Mutating a Nanobody Against a Gemmobacter CesT Family Protein

The surface covered by this nanobody was a patch of strands and loops beside a helix, where acidic and basic side chains lay among aromatic rings and prolines. It belonged to the target, a Tir chaperone protein (CesT) family protein from Gemmobacter. All structures and binding changes came from a computational model rather than from measurement.

Target sequence: MTLEDLAQALTRAGFAGVELAPPLVYARGDGPSAPEFTATLADGVLLTQRFDVRAPEAALSDWKISQRGRLSIVNGETHLTLLVPEPDLALALPVWRGLMQAASKAAVSWRRGQRPLHGM

Starting nanobody: QVQLQESGGGLVQAGGSLRLSCAASGSIIRIITMGWYRQAPGKQRELLASITSDGRTKYADSVKDRFTISRDNAKNTVYLQINSLKPEDTAVYYCNSEVTLASGAVRRYWGQGTQVTVSS

Here is the predicted structure of the unmutated complex.
Amino acid sequence: MTLEDLAQALTRAGFAGVELAPPLVYARGDGPSAPEFTATLADGVLLTQRFDVRAPEAALSDWKISQRGRLSIVNGETHLTLLVPEPDLALALPVWRGLMQAASKAAVSWRRGQRPLHGM
Amino acid sequence: QVQLQESGGGLVQAGGSLRLSCAASGSIIRIITMGWYRQAPGKQRELLASITSDGRTKYADSVKDRFTISRDNAKNTVYLQINSLKPEDTAVYYCNSEVTLASGAVRRYWGQGTQVTVSS
């Protein structure tokens, strides 16, 4: 498949803001404030959502045993990734949407845990 | 929400120069990167240049000797100086910025684009 084919698949699945900027395709979940993810061809389709916050080690360990995809630290940021064989992409996209929702909810607590205390 | 507004595009003769500007406004939590892309008719959108909040720059090989990106951190504004323009530089030029949402998720915002047309 090409990057154009990948962008079309994301659009058909209902993702917003689908745009080619090679080597990536950018897309968003539902709503105007929905966070962005990227898709690229890497021996399959690699889906990535980035968080500008470090998830705690317990969150990484819990994700590994309870969720599909991978939650990892890259250069102090948290990355959610899912590697999908090309034939499986259409069936995997609803799973990806759920993973992004779960990670975005968890990330609120990761960021709160890193905020300095004020007014004590 | 973040809004990006490009300016400085237009019609210019081959060999000429333009300075594009992009101002970011709205509820900005943290800006990670700002950059410039272009899309010519019948081609994919391509990255031209990016600059991080700490001033590190990256350029596409096709433009590295002719284009210069710079940033005014106080104004949340990025500039693209485009020199020695050729007819093949004709495209819509887009500003782009990566920002951190309250959840820690990273989101990319795009401007409307500004047309650059280079005549022989």
């Amino acid at each position: 498949m090409t990057l154009e084919d990948l962008a079309q698949a994301l659009t058909r699945a209902g993702f917003a803001g689908v745009e080619l900027a090679p080597p990536l395709v950018y897309a968003r979940g539902d709503g105007p404030s929905a966070p962005e993810f990227t898709a690229t061809l890497a021996d399959g389709v690699l889906l990535t959502q980035r968080f500008d916050v470090r998830a705690p080690e317990a969150a990484l360990s819990d994700w590994k045993i309870s969720q599909r995809g991978r939650l990892s630290i890259v250069n102090g940021e948290t990355h959610l990734t899912l590697l999908v064989p090309e034939p499986d992409l259409a069936l995997a996209l609803p799973v990806w949407r759920g993973l992004m929702q779960a990670a975005s909810k968890a990330a609120v607590s990761w960021r709160r845990g890193q905020r300095p205390l004020h007014g004590m | 929400q973040v809004q990006l507004q490009e300016s400085g595009g237009g019609l210019v003769q081959a060999g000429g120069s333009l300075r594009l500007s992009c101002a970011a406004s709205g509820s900005i939590i943290r800006i990670i990167t700002m950059g410039w892309y272009r899309q010519a008719p019948g081609k994919q959108r391509e990255l031209l240049a990016s600059i991080t909040s700490d001033g590190r720059t990256k350029y596409a090989d096709s433009v590295k000797d002719r284009f210069t990106i710079s940033r005014d951190n106080a104004k949340n504004t990025v500039y693209l100086q485009i020199n020695s323009l050729k007819p093949e530089d004709t495209a819509v030029y887009y500003c782009n910025s990566e920002v951190t949402l309250a959840s820690g998720a990273v989101r990319r915002y795009w401007g409307q684009g500004t047309q650059v047309t280079v005549s022989s």

Residues were numbered sequentially along each chain, not by an antibody scheme. The binder met the target mainly through CDR1 residues R30 and I32 and a CDR3 stretch from E98 to R108. Each mutant was made from the baseline, the best binder so far, and compared with it.

1. The predicted verdict on T100I with R108Q was greatly reduced binding. Binder T100 had hydrogen-bonded to target D52, while R108 had lain against target Y26 and formed a salt bridge with E36. Losing the hydroxyl, the charge or both may have mattered, but the mutant could not be placed reliably.

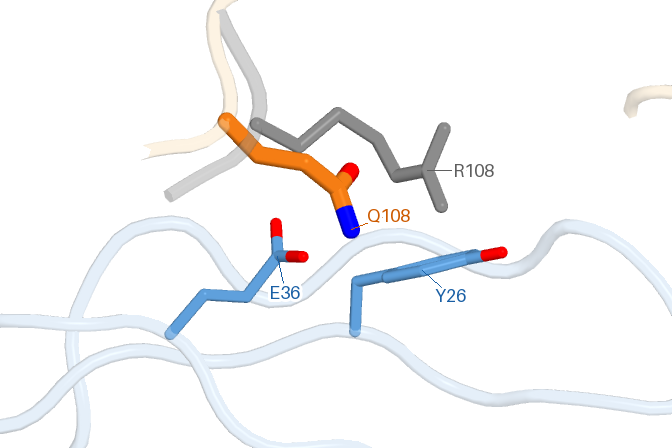
R108Q overlaid on the earlier pose near target Y26 and E36, with the old side chain gray, the new orange and target residues blue. Each close-up shows one of several predicted models, with close polar atoms joined by dashes; some don't hold up in repeat predictions, and the text doesn't count them.

2. Against the target, the I32V and G104R form was predicted to perform far worse than the baseline. Both binder positions had touched target D52, I32 by packing and G104 through a backbone hydrogen bond. No dependable pose emerged to show which mutation was responsible.

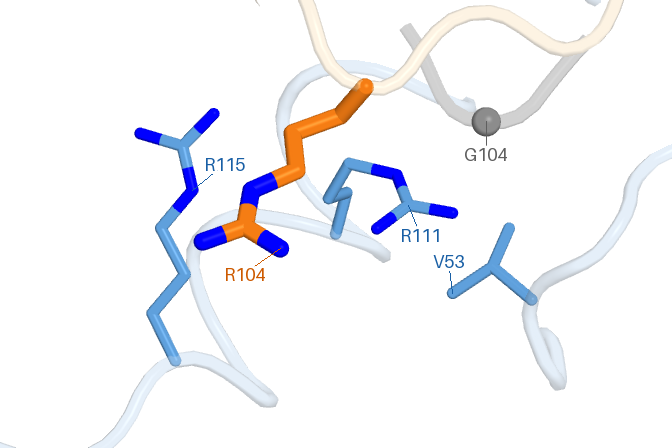
G104R overlaid on the earlier pose near target V53, R111 and R115.

3. With I32L applied, predicted binding was enhanced, and this mutant became the baseline. Leucine rested against target D52 as isoleucine had, while binder R108 stopped packing against target E36. These contacts did not explain the gain.

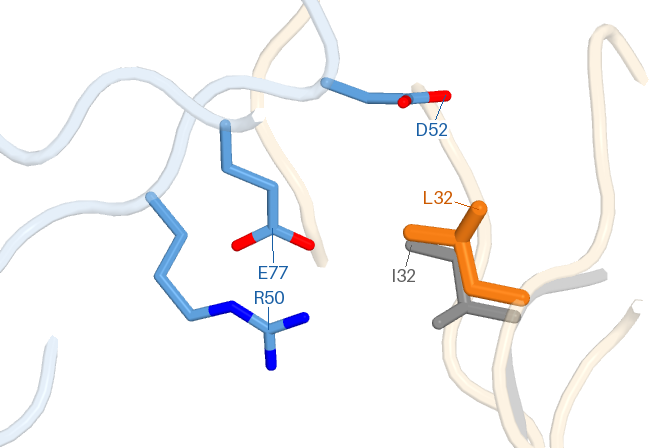
I32L beside target R50, D52 and E77.

4. The model indicated that R30F with L32Y greatly weakened the interface. Binder R30 had formed a salt bridge with target D52, and L32 had packed against the same residue. Two aromatic rings perhaps suited this acidic spot poorly, although their placement was uncertain.

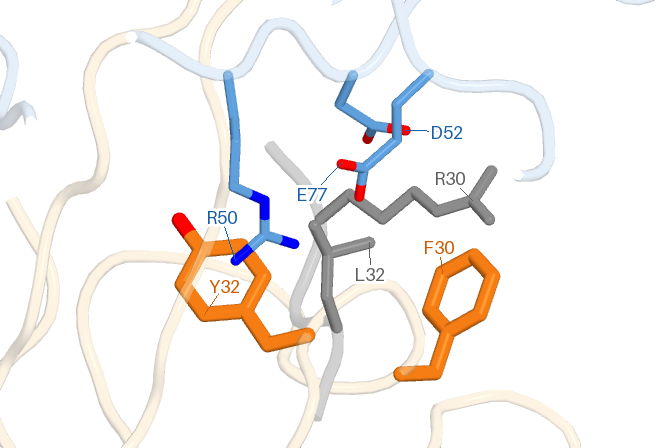
R30F and L32Y overlaid on the earlier pose near target R50, D52 and E77.

5. The pair L32Q and R107T roughly matched the baseline in predicted binding and was not kept. Binder Q32 hydrogen-bonded to target D52. T107 exchanged arginine's bonds to the target backbone at P32 and A34 for one at E36, and removed a positive charge near target R28. Gains and losses may have cancelled.

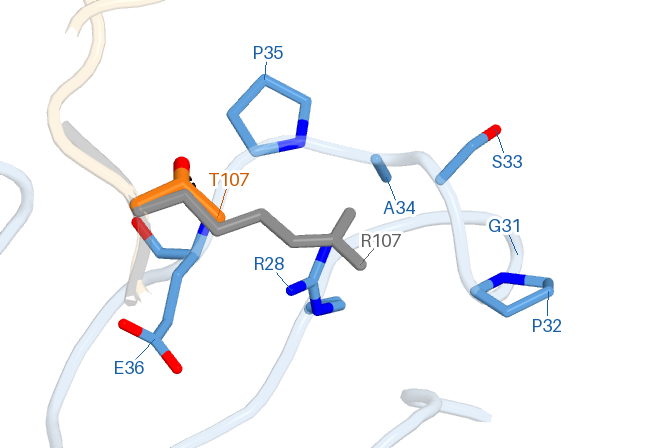
R107T beside target R28 and the loop from G31 to E36.

6. R30S with A105I was expected to weaken binding severely. Serine could not keep the salt bridge to target D52, and isoleucine added branched bulk where alanine had met target F51. Either could have contributed, and the mutant's contacts remained unresolved.

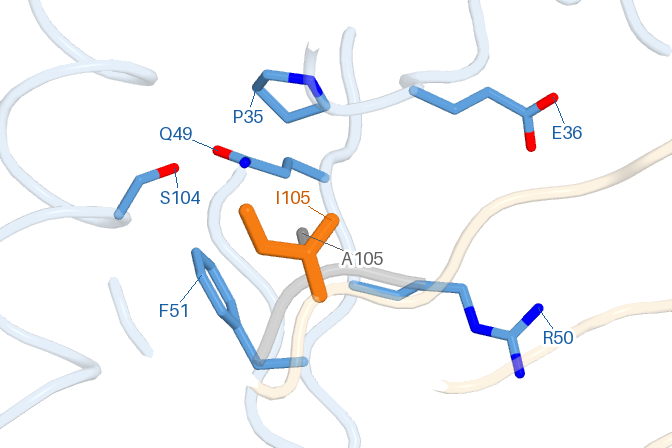
A105I beside target P35, E36, Q49, R50, F51 and S104.

7. The computed verdict on A105Y with R108H was improved binding, and both were carried forward. The pose shifted, with binder Y105 lying against target P35 where alanine had touched F51. H108 replaced the baseline's salt bridges to target E19 and E36 with hydrogen bonds. Binder R45 gained a salt bridge to E19, while backbone pairing with target R50 and D52 was lost. Neither mutation could be credited alone.

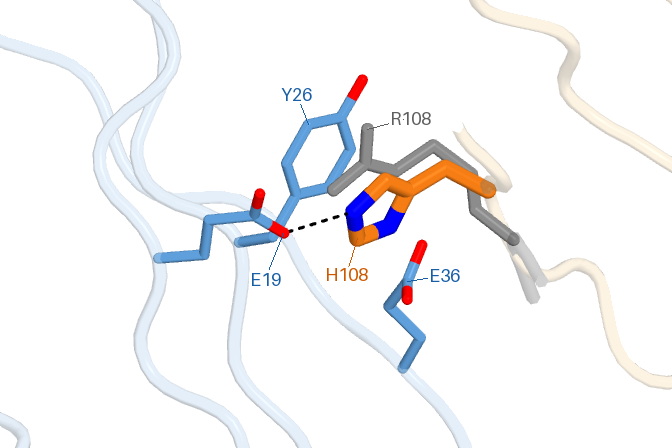
R108H beside target E19, Y26 and E36.

8. The E98D and T100V form was predicted to perform far worse than the baseline. Aspartate shortened the side chain that had formed a salt bridge with target R50, and valine lacked threonine's hydroxyl for bonding to target D52. Disturbing these polar pairings was a plausible cause, though no trustworthy pose confirmed it.

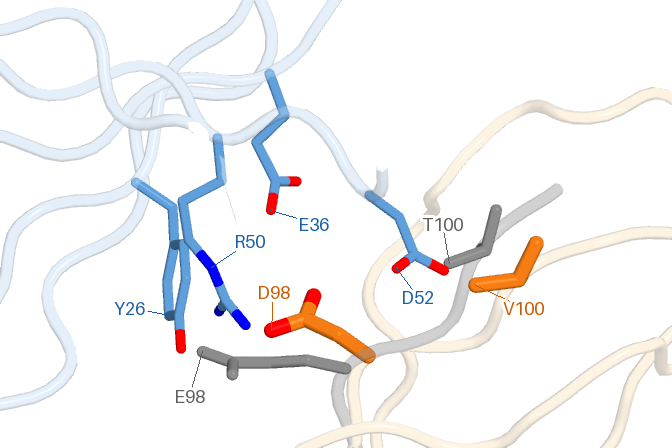
E98D and T100V overlaid on the earlier pose near target Y26, E36, R50 and D52.

9. With G104Y and R107Q applied, modelled binding was reduced. Binder Y104 packed against target R111 and regained the backbone bond to D52. Q107 hydrogen-bonded to target R28 but gave up arginine's bonds to P32 and A34, a loss that may have outweighed the new contacts.

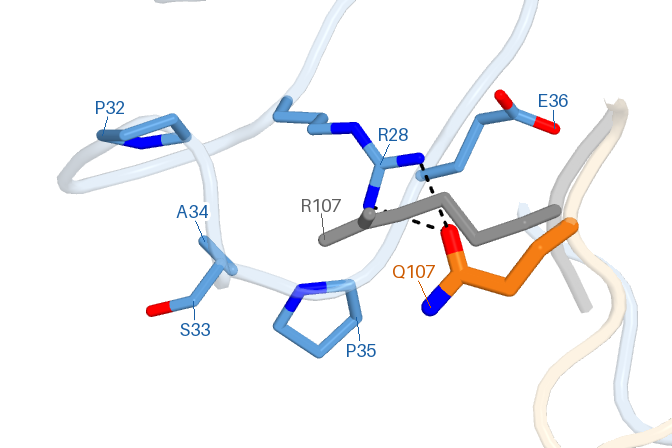
R107Q beside target R28 and P32 through E36.

10. According to the model, Y105G with H108R strengthened the interface, making this the baseline. Binder G105 only grazed the target, while R108 restored salt bridges to target E19 and E36. The pose shifted, and binder G104 and V106 paired with the target backbone at D52 and E36. This design differed from mutant 3 only by glycine in place of alanine at 105, suggesting that flexibility there helped CDR3 settle.

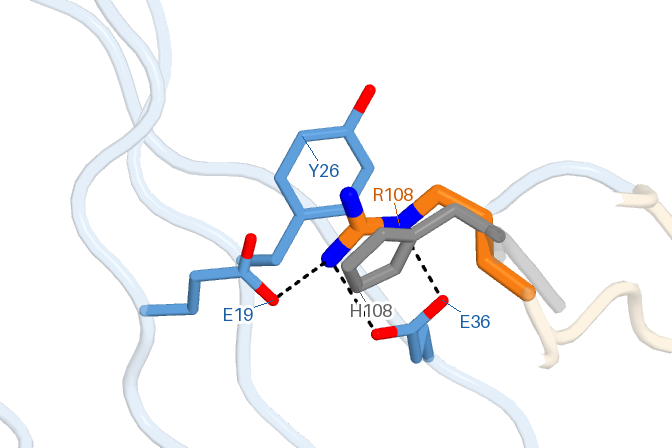
H108R beside target E19, Y26 and E36.

11. The pair R107W and R108D fell far below the baseline in predicted binding. No reliable pose was found. Tryptophan replaced an arginine bonded to the target's P32 and A34, and aspartate put a negative charge where target E19 and E36 would probably repel it.

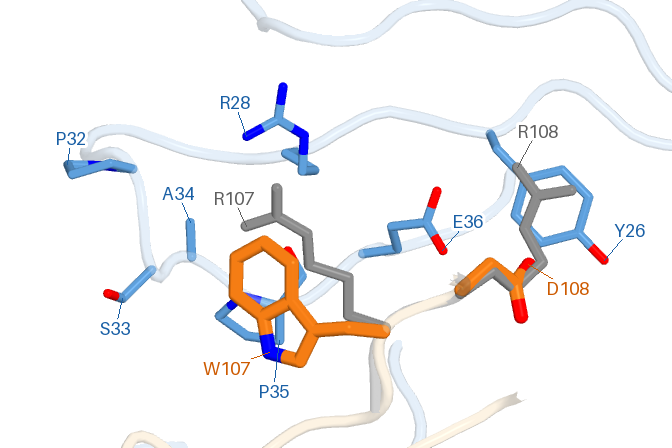
R107W and R108D overlaid on the earlier pose near target Y26, R28 and P32 through E36.

12. R107W alone was expected to weaken binding greatly. The ring packed against target R28 and A34 but lost arginine's hydrogen bonds to the backbone of P32 and A34. Aromatic packing apparently could not replace polar contact with this loop, even with the like charge near R28 gone.

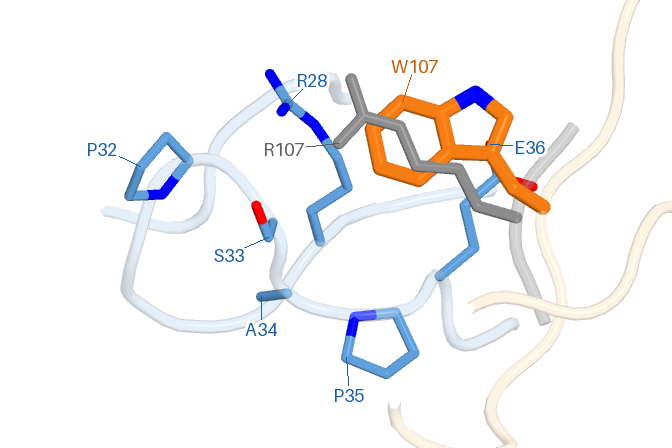
R107W beside target R28 and P32 through E36.

13. For E98D with S103G, the predicted verdict was sharply reduced binding. Binder D98 kept the salt bridge to target R50, and position 103 made little contact before or after. Binder R108 lost its packing against target E36, but the contacts hardly accounted for so large a drop.

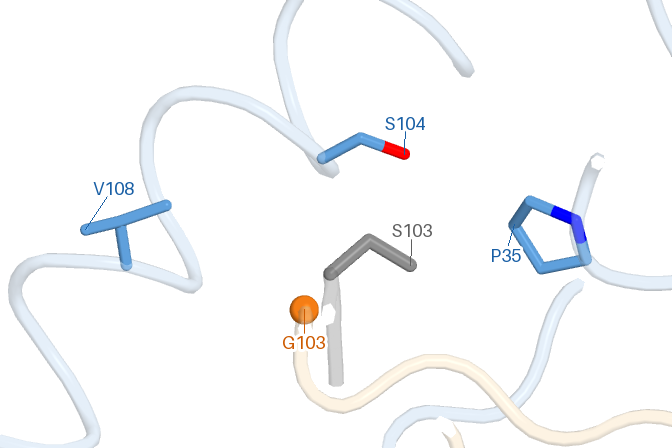
S103G beside target P35, S104 and V108.

14. Against the target, the E98L and R108H form performed far worse than the baseline in the model, with no clear placement. Leucine could not pair with target R50, and histidine probably gave up the salt bridges to E19 and E36. Since mutant 7 had accommodated H108, E98L was the likelier cause, though it was not tested alone.

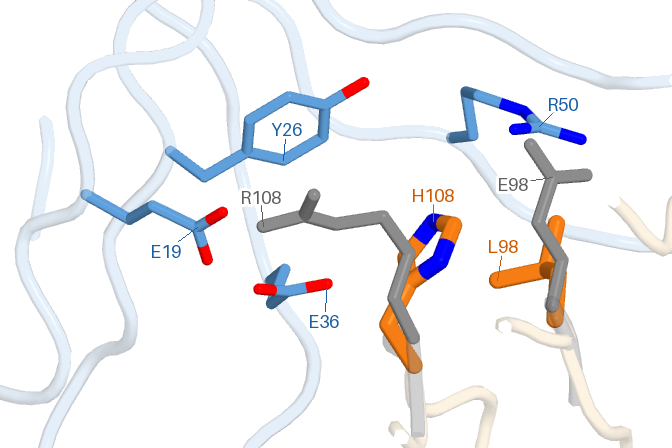
R108H and E98L overlaid on the earlier pose near target E19, Y26, E36 and R50.

15. With R107N applied, computed binding was reduced. Asparagine touched target P35 and bonded to the backbone of E36, seemingly too short to reach P32 and A34 as arginine had. Binder V106 also lost its own backbone bond to E36.

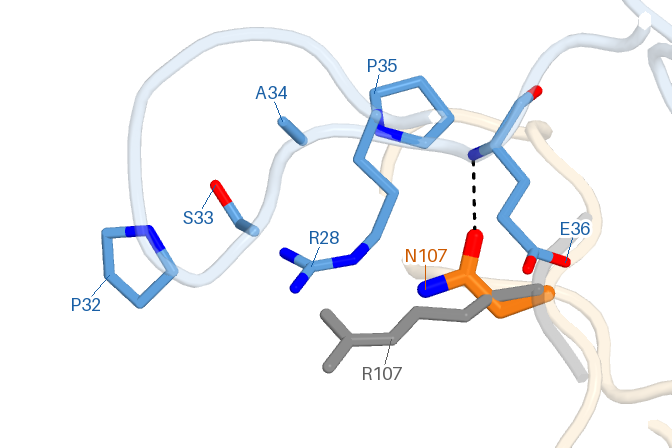
R107N beside target R28 and P32 through E36.

16. The model suggested that T100D with R107L weakened the interface. The binder adopted a different pose, with L107 against target E4, A7 and L20, and D100 without a lasting partner. Repulsion from target D52, formerly threonine's partner, or the loss of arginine's loop bonds may have displaced it.

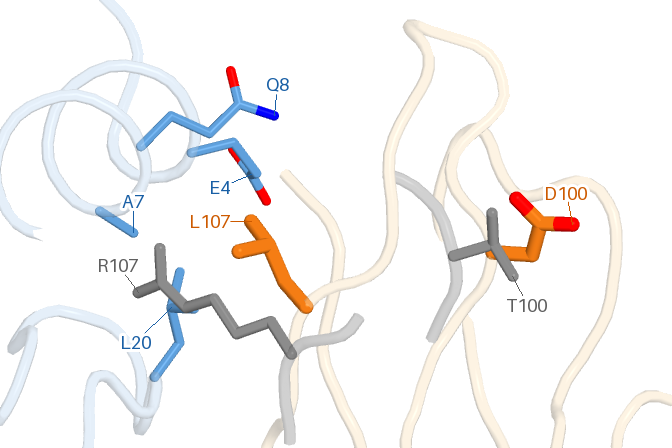
R107L and T100D near target E4, A7, Q8 and L20, with the old binder overlaid on the new pose.

17. The pair L101N and S103D trailed the baseline by a wide margin in predicted binding. Binder L101 had rested on target P35, whereas N101 merely brushed S33, and position 103 remained peripheral. Binder R107 also lost its bond to target A34. A looser hold on this loop may have been the cost.

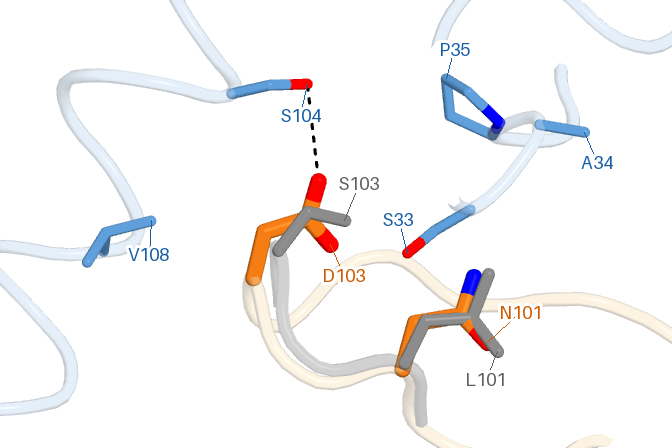
S103D and L101N beside target S33, A34, P35, S104 and V108.

18. R30Y with G105Y was expected to weaken binding greatly, and the mutant could not be confidently positioned. It removed the charge paired with target D52 and put a ring where glycine had scarcely made contact. Mutant 7 had tolerated Y105, which pointed to R30Y without proving it responsible.

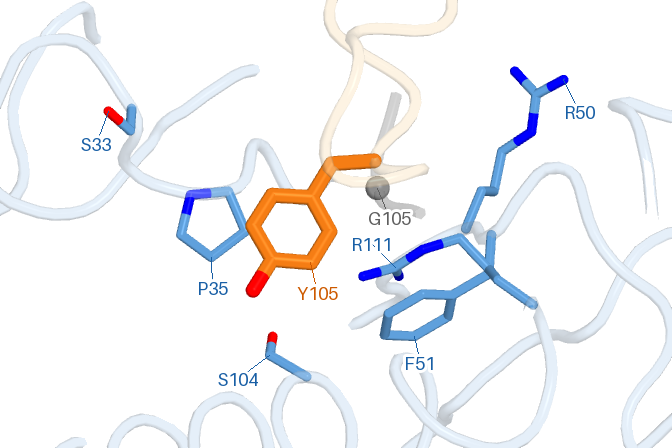
G105Y beside target S33, P35, R50, F51, S104 and R111.

The best design overall was mutant 10, which differed from the start by I32L and A105G. Its interface was modelled with confidence, and its predicted binding was far better than that of the starting nanobody.

Final nanobody: QVQLQESGGGLVQAGGSLRLSCAASGSIIRILTMGWYRQAPGKQRELLASITSDGRTKYADSVKDRFTISRDNAKNTVYLQINSLKPEDTAVYYCNSEVTLASGGVRRYWGQGTQVTVSS

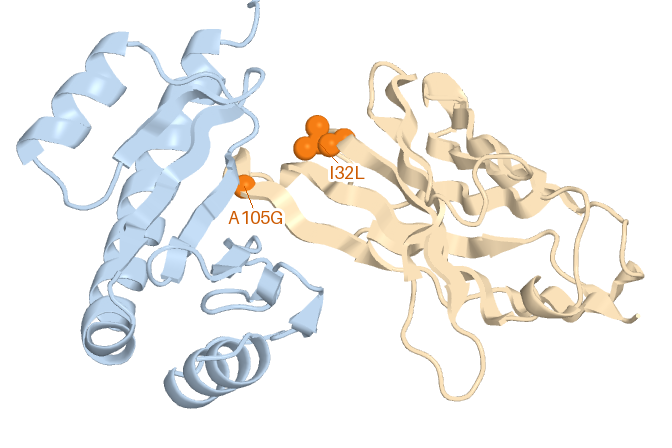
The final complex, with the target pale blue, the binder pale orange and the side chains changed by I32L and A105G as orange spheres.

The predictions favored a binder that complemented the target's charges: R30 and the T100 hydroxyl against target D52, E98 against target R50, and R108 against target E19 and E36. Nonpolar side chains supported these pairings, with L32 on target D52, L101 on P35 and V106 on R50. Glycines at binder positions 104 and 105 appeared to suit backbone pairing, and R107 was favored for reaching the target loop despite nearby R28, although threonine held level alongside L32Q.

The predictions argued against tryptophan or asparagine at 107. They also disfavored every mutant that replaced binder R30, E98, T100, L101 or G104, or put glutamine or aspartate at 108, although that evidence came only from paired mutations.